Researcher: The target is a cupin type-2 domain-containing protein from the Bacteroidota/Chlorobiota group, possibly a single domain of it. The site combines β-strands with neighbouring loops, and the starting design is a 65-residue minibinder.

Target sequence: MKLHFSILSLFLFASCTMSEVETTMTTHDAYSFESGTLMANATADPFGNQLSYPEGNPAVTTGMAVWQPGFETGWHYHPYFGAVYVLKGELTVNYDEGTPLSDDANEKSPTRQETYSSGDAFLATPNTWHYSSNQGDEELIFMISWFGEDGQPVKVDE

Starting binder: MTKDYFLEYNGKQYKVTVNESITDIDIIALRLFGQIPDVAGIVIIKSEDGEEYEVDAEKVIMSLF

Modelled complex:
């Protein structure tokens, strides 16, 4: 029987523990998390659209956004549902519920605004023109997992 | 059939194998970037056929949002 000791263990593994200085095992120190539910048994997005998975070959893409105050996207839509979690700051989303996806006019106007704060989770609404922004004073951090199709983009820009 | 794409980043080489029908370089780049959490800047993706693609990592990552 072989015993293996890792002399470095104390820091990284404080899941373990431990200690100091040079190697920063501690990039996570700014956040404190506990086990819990972010979103459970969600069957609809905040607009009441029933969740569905794509019919093609499935593929999941997960990204994390880090946006400074004042950042905003252009108008776009997603052809898929996604799961969103806001880790820090506030995510503001302006939707145009009235413009068809096929509209060549390119003039969009907000009809609905949603703001999501740290700790919020929701299903991203598909097939709806919107743009997203950080209108707060602090860094916004959020992640999205897209329930998409293999080989297909998850975003369609104006 | 499949096709291989390669990316060298900070002295390490990364590879993905995709179905030949997938030709959008940004989708191919996202698969490579999934292996490189800190990827940034302009990178060169090279196909097994020797083709080279200049890709802006930030632009491609922002296509997720």
């Amino acid at each position: 029987m072989k015993l293996h000791f890792s002399i470095l263990s104390l820091f990284l593994f404080a899941s373990c523990t431990m200690s100091e200085v040079e190697t920063t095992m501690t990039t996570h120190d700014a956040y404190s998390f506990e086990s819990g539910t972010l979103m459970a048994n969600a069957t609809a997005d905040p607009f009441g659209n029933q969740l569905s998975y794509p019919e093609g070959n499935p593929a999941v893409t997960t990204g994390m956004a880090v946006w400074q105050p004042g950042f905003e996207t252009g108008w776009h839509y997603h052809p898929y549902f996604g799961a969103v979690y806001v880790l820090k700051g506030e995510l503001t989303v302006n939707y145009d519920e009235g413009t068809p996806l096929s509209d060549d006019a390119n003039e969009k106007s907000p009809t609905r605004q949603e703001t999501y704060s740290s700790g919020d989770a929701f299903l991203a609404t598909p097939n709806t023109w919107h743009y997203s922004s950080n209108q707060g004073d602090e860094e916004l951090i959020f992640m999205i997992s897209w329930f998409g199709e293999d080989g297909q983009p998850v975003k369609v820009d104006e | 059939m499949t096709k291989d794409y390669f990316l060298e980043y900070n002295g390490k080489q990364y590879k993905v194998t995709v179905n030949e029908s997938i030709t959008d370089i940004d989708i191919i780049a996202l698969r490579l970037f999934g292996q490189i959490p800190d990827v940034a800047g302009i990178v060169i993706i090279k196909s097994e056929d020797g083709e080279e693609y200049e890709v802006d990592a930030e632009k491609v990552i922002m296509s997720l949002f």

Modeller: All structures and binding outcomes here come from prediction, not from any assay. Each candidate is built on the baseline, the best design so far, and compared with it.

Researcher: Should I prioritize M62Q, S63N and L64V, in the binder's second helix?

Modeller: No, predicted binding falls. Binder Met62 rests against target Trp67 and Phe71, and its backbone hydrogen-bonds to target Lys155. Glutamine keeps Phe71 but trades the Trp67 packing for a hydrogen bond and loses the backbone bond. Binder Asn63 leans on target Lys155, which serine only grazes. Binder Val64, like leucine, touches target Thr61 and bonds through its backbone to target Trp146. The losses at 62 may be responsible, but no edit is isolated.

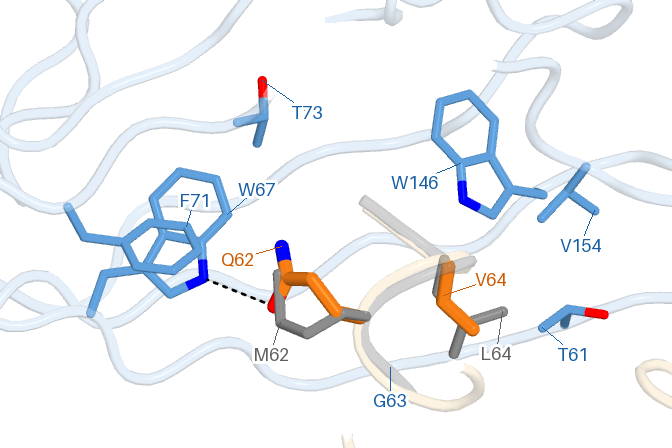
L64V and M62Q near target Thr61, Trp67, Phe71 and Trp146, with old side chains gray, new ones orange and target residues blue. Here and below, any dashes link polar atoms that lie close in one sampled model; the text goes by what most predictions agree on, which may be fewer bonds.

Researcher: How does E8Y, in the first strand, rate?

Modeller: Neutral, by prediction. Neither glutamate nor tyrosine makes lasting contact with the target, so the baseline keeps Glu8.

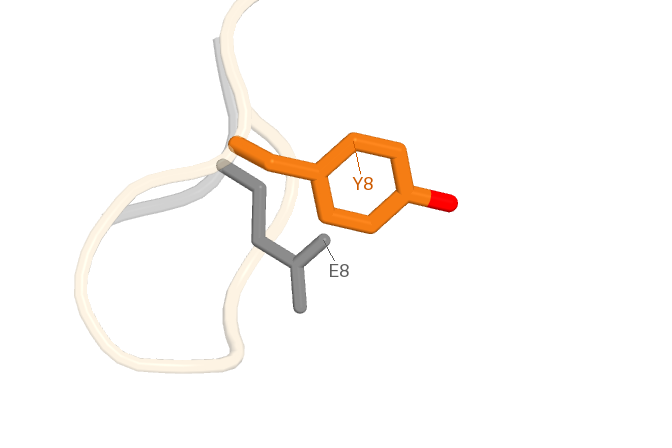
E8Y, with no target residue close enough to draw.

Researcher: Would S63H with F65I be preferred over the baseline?

Modeller: No, the baseline is predicted to bind far better, and the candidate has no reliable placement. Binder Phe65, the last residue, nestles among target Gly63, Met64, Ala65, Trp67, Phe142 and Ile144, with a backbone hydrogen bond to target His76. Isoleucine may fill that largely hydrophobic pocket poorly, though the histidine could also contribute.

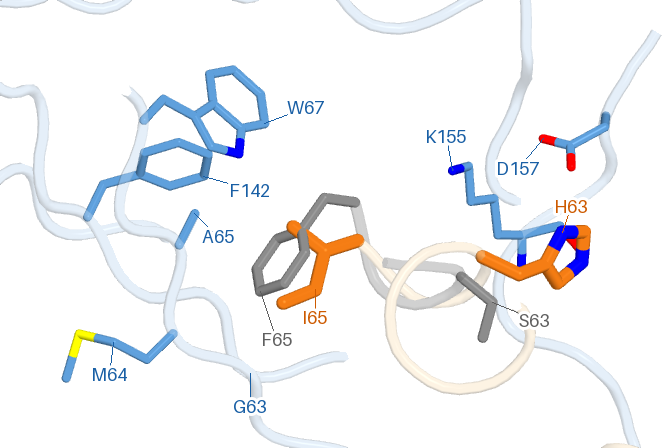
F65I and S63H near target Trp67, Phe142, Lys155 and Asp157.

Researcher: Is I27M with L64F and F65M worth prioritizing?

Modeller: No, predicted binding drops sharply and the pose becomes uncertain. Binder Ile27, in the first helix, normally lies against the target's Gly151, Gln152 and Pro153 loop. All the replacements are hydrophobic, which suggests that shape matters too.

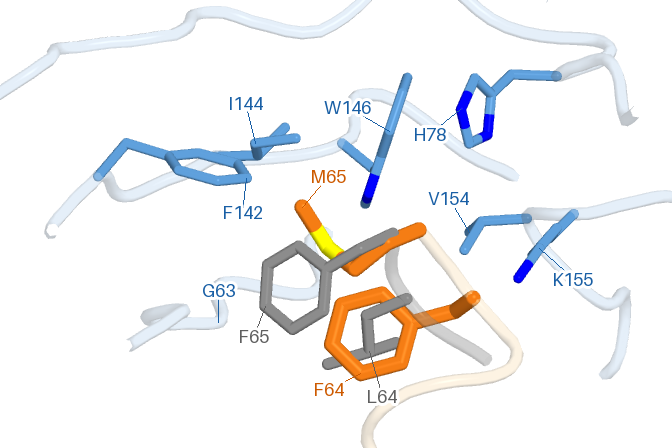
F65M and L64F overlaid on the baseline pose, near target Phe142, Ile144 and Trp146.

Researcher: Does I27H with M62W help or hurt?

Modeller: It hurts predicted binding badly, leaving no dependable pose. Histidine brings polarity to the binder's loop contact, and tryptophan adds bulk where methionine meets target Trp67 and Phe71. Either could be the problem.

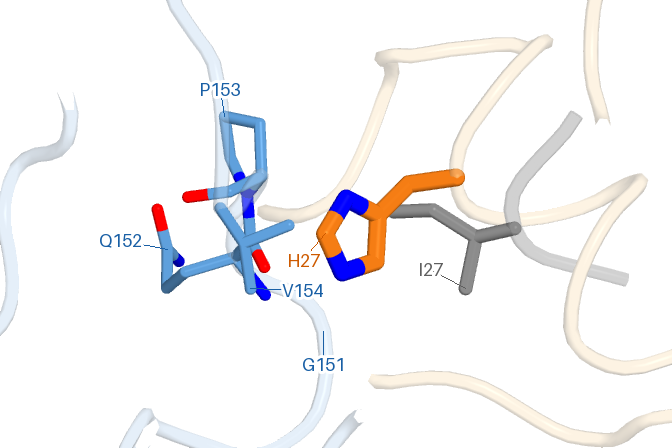
I27H beside target Gly151, Gln152, Pro153 and Val154.

Researcher: Would S63Y alone be preferable?

Modeller: No, the baseline is expected to bind much better, and the candidate cannot be placed with confidence. Binder Ser63 only brushes target Val154 and Lys155, so there is little contact to lose. A rigid ring may simply not fit there.

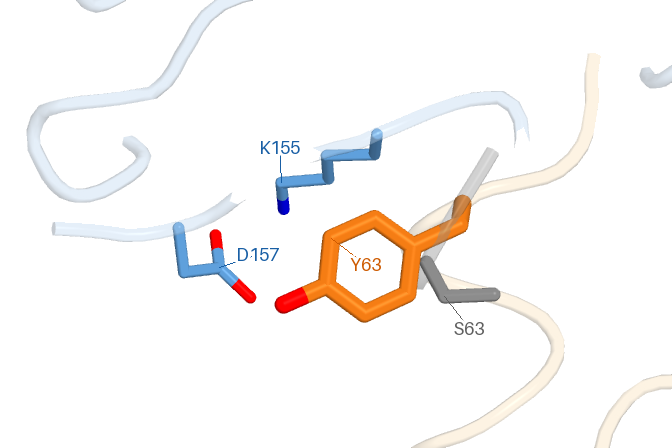
S63Y overlaid on the baseline pose, near target Lys155 and Asp157.

Researcher: Should R31G, L64F and F65Y go on my list?

Modeller: No, predicted binding falls steeply, with no trustworthy pose. Glycine removes the salt bridge from binder Arg31 to target Asp150 and may loosen the first helix. The other edits enlarge side chains facing the target's strands, and the effects cannot be separated.

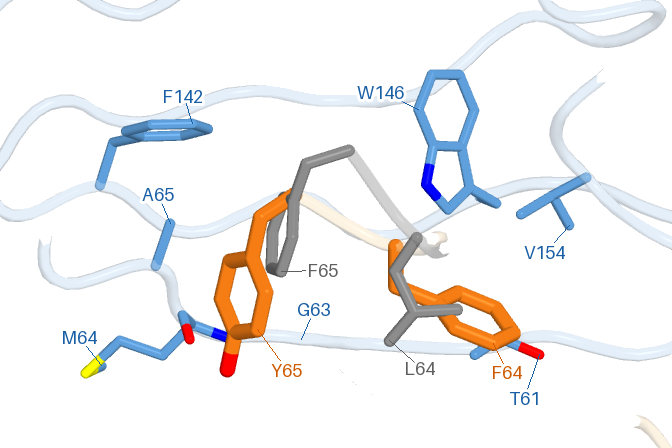
F65Y and L64F overlaid on the baseline pose, near target Thr61, Phe142 and Trp146.

Researcher: How would you rate R31Y, M62Y and S63V?

Modeller: Very harmful in the prediction, which settles on no clear pose. Tyrosines replace the binder's salt-bridging arginine and flexible methionine, while valine is a poor helix former. Any of these might contribute.

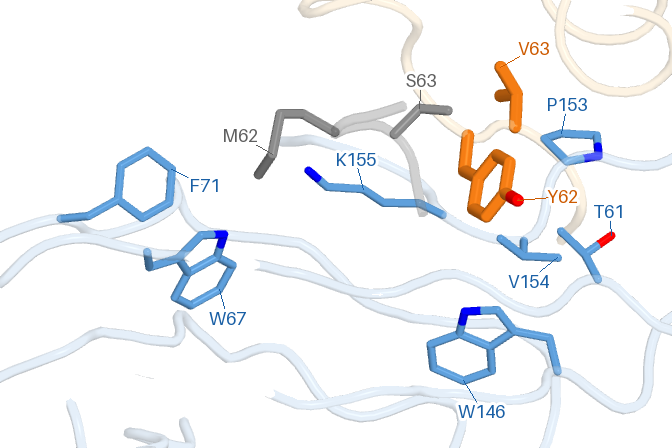
M62Y and S63V overlaid on the baseline pose, near target Trp67, Phe71 and Lys155.

Researcher: Would I27V, S63K and L64I be preferred over the baseline?

Modeller: Yes, this candidate is predicted to bind better. Binder Lys63 forms a salt bridge with target Asp157, which serine lacks. Binder Ile64 keeps target Thr61 and the backbone bond to Trp146, and adds target Gly63. Binder Val27 holds target Gly151 and Pro153 but loses Gln152. The charge pair and extra packing are plausible reasons, though credit belongs to the set. All three enter the baseline.

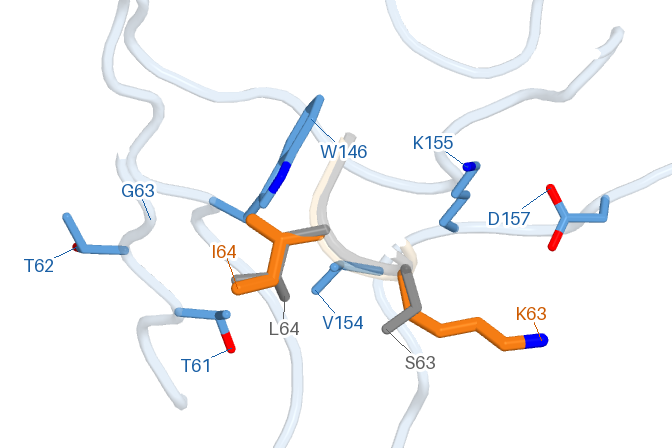
L64I and S63K near target Thr61, Gly63, Trp146 and Asp157.

Researcher: Should I prioritize I22Y with M62V?

Modeller: No, expected binding is far weaker and the placement is unresolved. Binder Ile22, in a loop, touches target Gly151, where tyrosine may be too large. Valine may lack methionine's reach toward target Trp67 and Phe71.

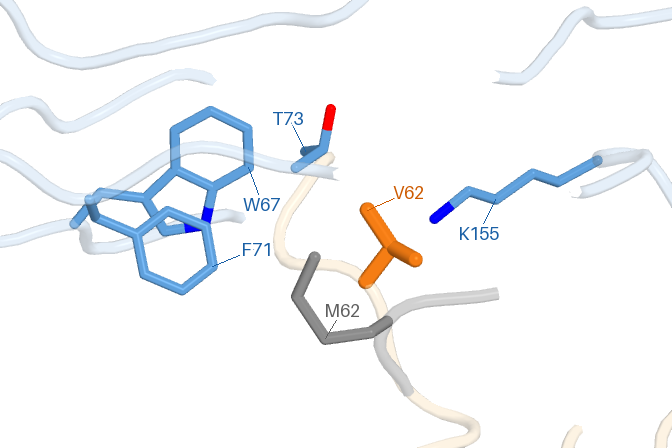
M62V overlaid on the baseline pose, near target Trp67, Phe71 and Lys155.

Researcher: What is the verdict on R31K with F65T?

Modeller: It hurts greatly in the prediction, and no firm pose emerges. Lysine preserves the positive charge, whereas threonine puts a small polar group in place of the binder's pocket-filling ring. I suspect the threonine, but the pair cannot prove it.

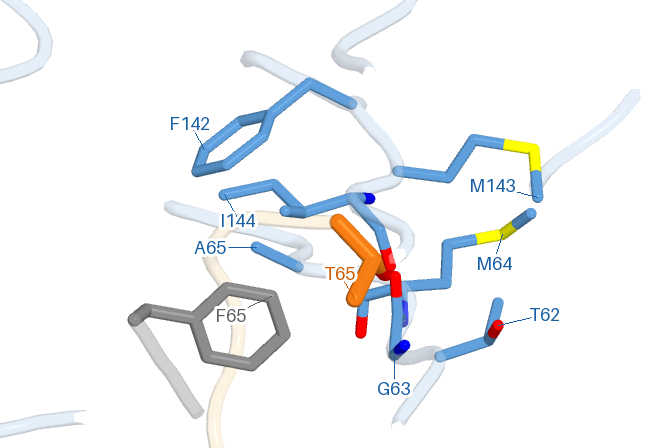
F65T overlaid on the baseline pose, near target Ala65, Phe142 and Ile144.

Researcher: Would V27E, R31I and M62N engage the target better?

Modeller: No, the baseline is predicted to bind far better. Binder Glu27 keeps target Pro153 but loses Gly151, and binder Ile31 gives up the bridge to target Asp150. Binder Asn62 retains the backbone bond to target Lys155 but leaves Trp67 and Phe71. Losing hydrophobic packing at both patches is a likely cost.

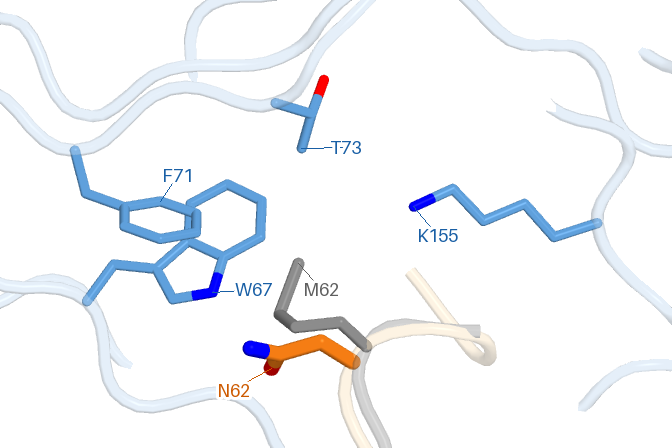
M62N near target Trp67, Phe71 and Lys155.

Researcher: Does F65E deserve priority?

Modeller: No, predicted binding falls a long way, and the pose is unreliable. This lone edit swaps the binder's ring for a carboxylate, which would presumably be costly to strip of water beside target Phe142 and Ile144.

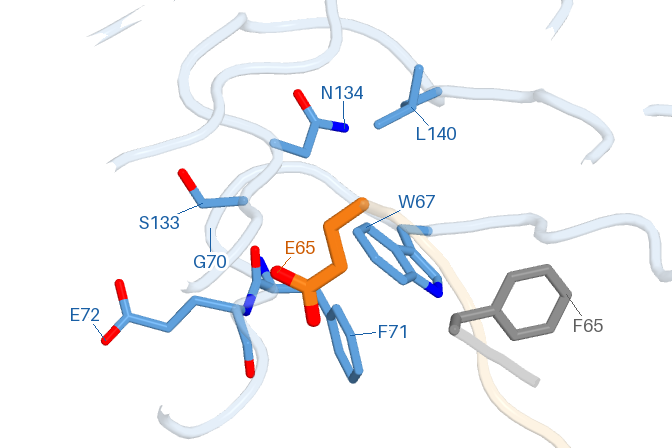
F65E overlaid on the baseline pose, near target Trp67, Phe71 and Glu72.

Researcher: And I22T: helpful, harmful or neutral?

Modeller: It helps predicted binding and joins the baseline. Binder Thr22 touches target Gly151 just as isoleucine does, and binder Val27 picks up target Gln152. A smaller, more polar residue may let the binder settle closer to this loop.

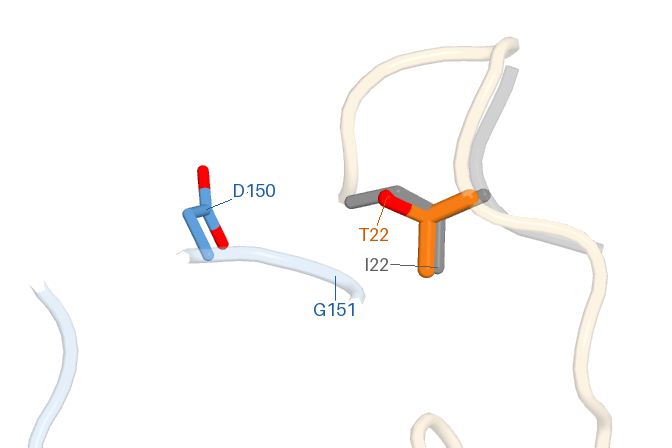
I22T beside target Asp150 and Gly151.

Researcher: Would F65V be preferred?

Modeller: No, the baseline is expected to bind far better, and the candidate's position is doubtful. Valine is hydrophobic but short, so it probably cannot span the target pocket from Gly63 to Phe142 as the ring does.

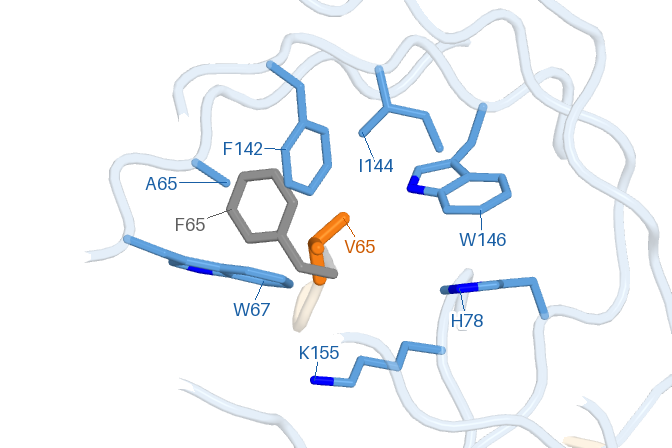
F65V near target Ala65, Trp67, Phe142 and Ile144.

Researcher: Should I prioritize D24W, R31K and I64T?

Modeller: No, predicted binding is much weaker, without a convincing pose. Tryptophan adds bulk where binder loop residue Asp24 just skims target Pro153, lysine alters the partner of target Asp150, and threonine offers target Thr61 and Gly63 less nonpolar surface. The cause remains open.

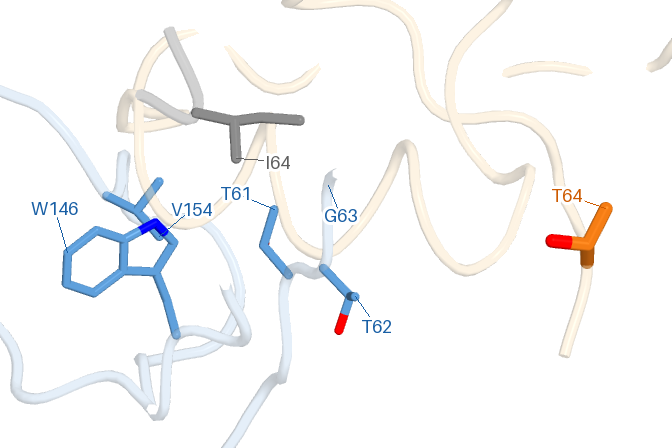
I64T overlaid on the baseline pose, near target Thr61, Gly63 and Trp146.

Researcher: How do R31K, K63I and F65L rate?

Modeller: They hurt predicted binding severely, and the complex is poorly defined. Isoleucine cannot form the bridge to target Asp157, and leucine lacks the flat ring that fills the pocket. Both could matter, as could the arginine swap.

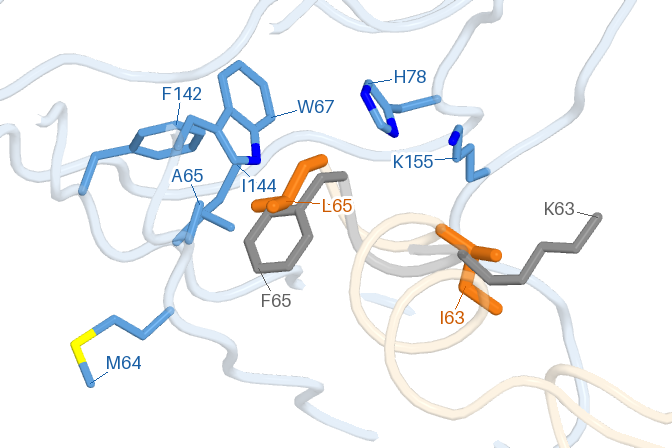
F65L and K63I near target Trp67, Phe142, Ile144 and Lys155.

Researcher: Would F65Y by itself be preferred over the baseline?

Modeller: No, the baseline is predicted to bind far better. Yet binder Tyr65 keeps phenylalanine's contacts, including the backbone bond to target His76, and adds a hydrogen bond to the backbone of target Met64. The contacts don't explain the drop. Perhaps burying the hydroxyl costs more than its bond returns.

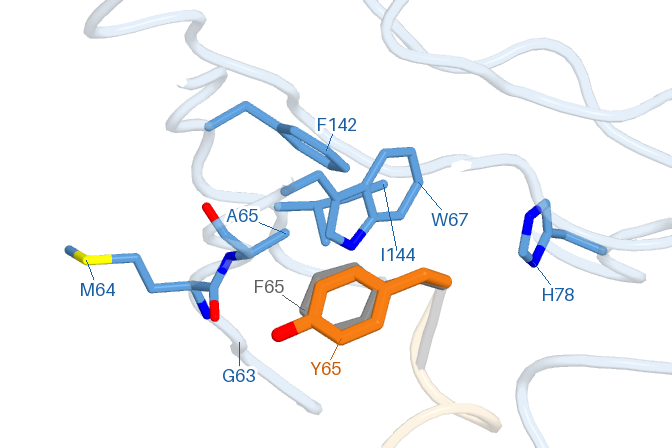
F65Y among target Met64, Ala65, Trp67, Phe142 and Ile144.

Researcher: Should I prioritize R31E with E51K?

Modeller: Yes, predicted binding rises, and both edits are kept. Binder Glu31 loses the salt bridge to target Asp150 and makes no lasting contact. Binder position 51, in the fourth strand, stays clear of the target with either residue. The contacts don't account for the gain and neither edit is isolated, but that bridge appears dispensable here.

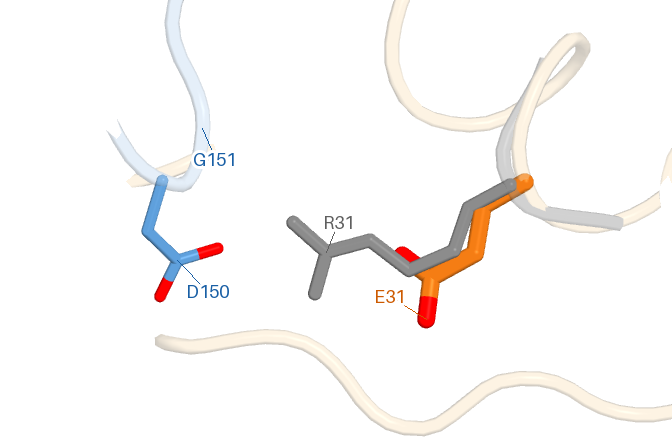
R31E near target Asp150 and Gly151.

Researcher: Which design is best overall?

Modeller: That last candidate, carrying I22T, I27V, R31E, E51K, S63K and L64I. It is predicted to bind far better than the start, with a confidently modelled interface.

Final binder: MTKDYFLEYNGKQYKVTVNESTTDIDVIALELFGQIPDVAGIVIIKSEDGKEYEVDAEKVIMKIF

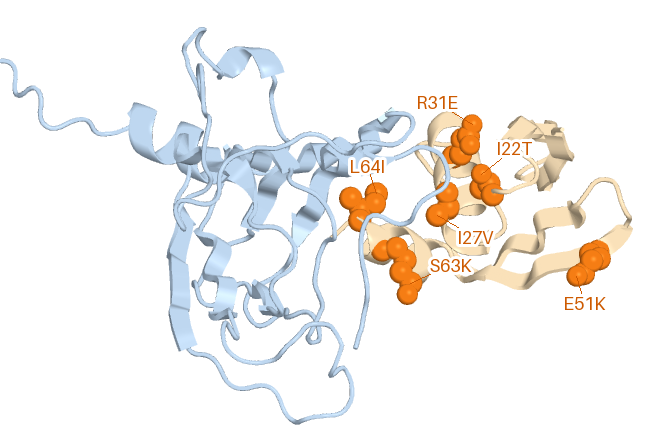
The whole final complex, with the target pale blue, the binder pale orange and side chains that differ from the start as orange spheres.

Researcher: So what does this target want from a binder?

Modeller: The predictions favor phenylalanine at binder position 65, filling the pocket around target Ala65, Trp67, Phe142 and Ile144. Glutamate, valine and even tyrosine are each enough to weaken predicted binding greatly.

Just before it, they favor binder Ile64 against target Thr61 and Gly63, Lys63 paired with target Asp157, and Met62 on target Phe71, although none of these is tested alone. Binder residues 62, 64 and 65 also make backbone hydrogen bonds to target Lys155, Trp146 and His76, respectively.

At the target's Gly151 to Pro153 loop, they favor compact side chains, binder Thr22 and Val27, and the salt bridge to target Asp150 is not required. They argue against replacing binder Phe65, putting tyrosine at binder 63, and combinations that bring bulky rings to binder 22, 62 or 64 or small polar residues to 62 or 64.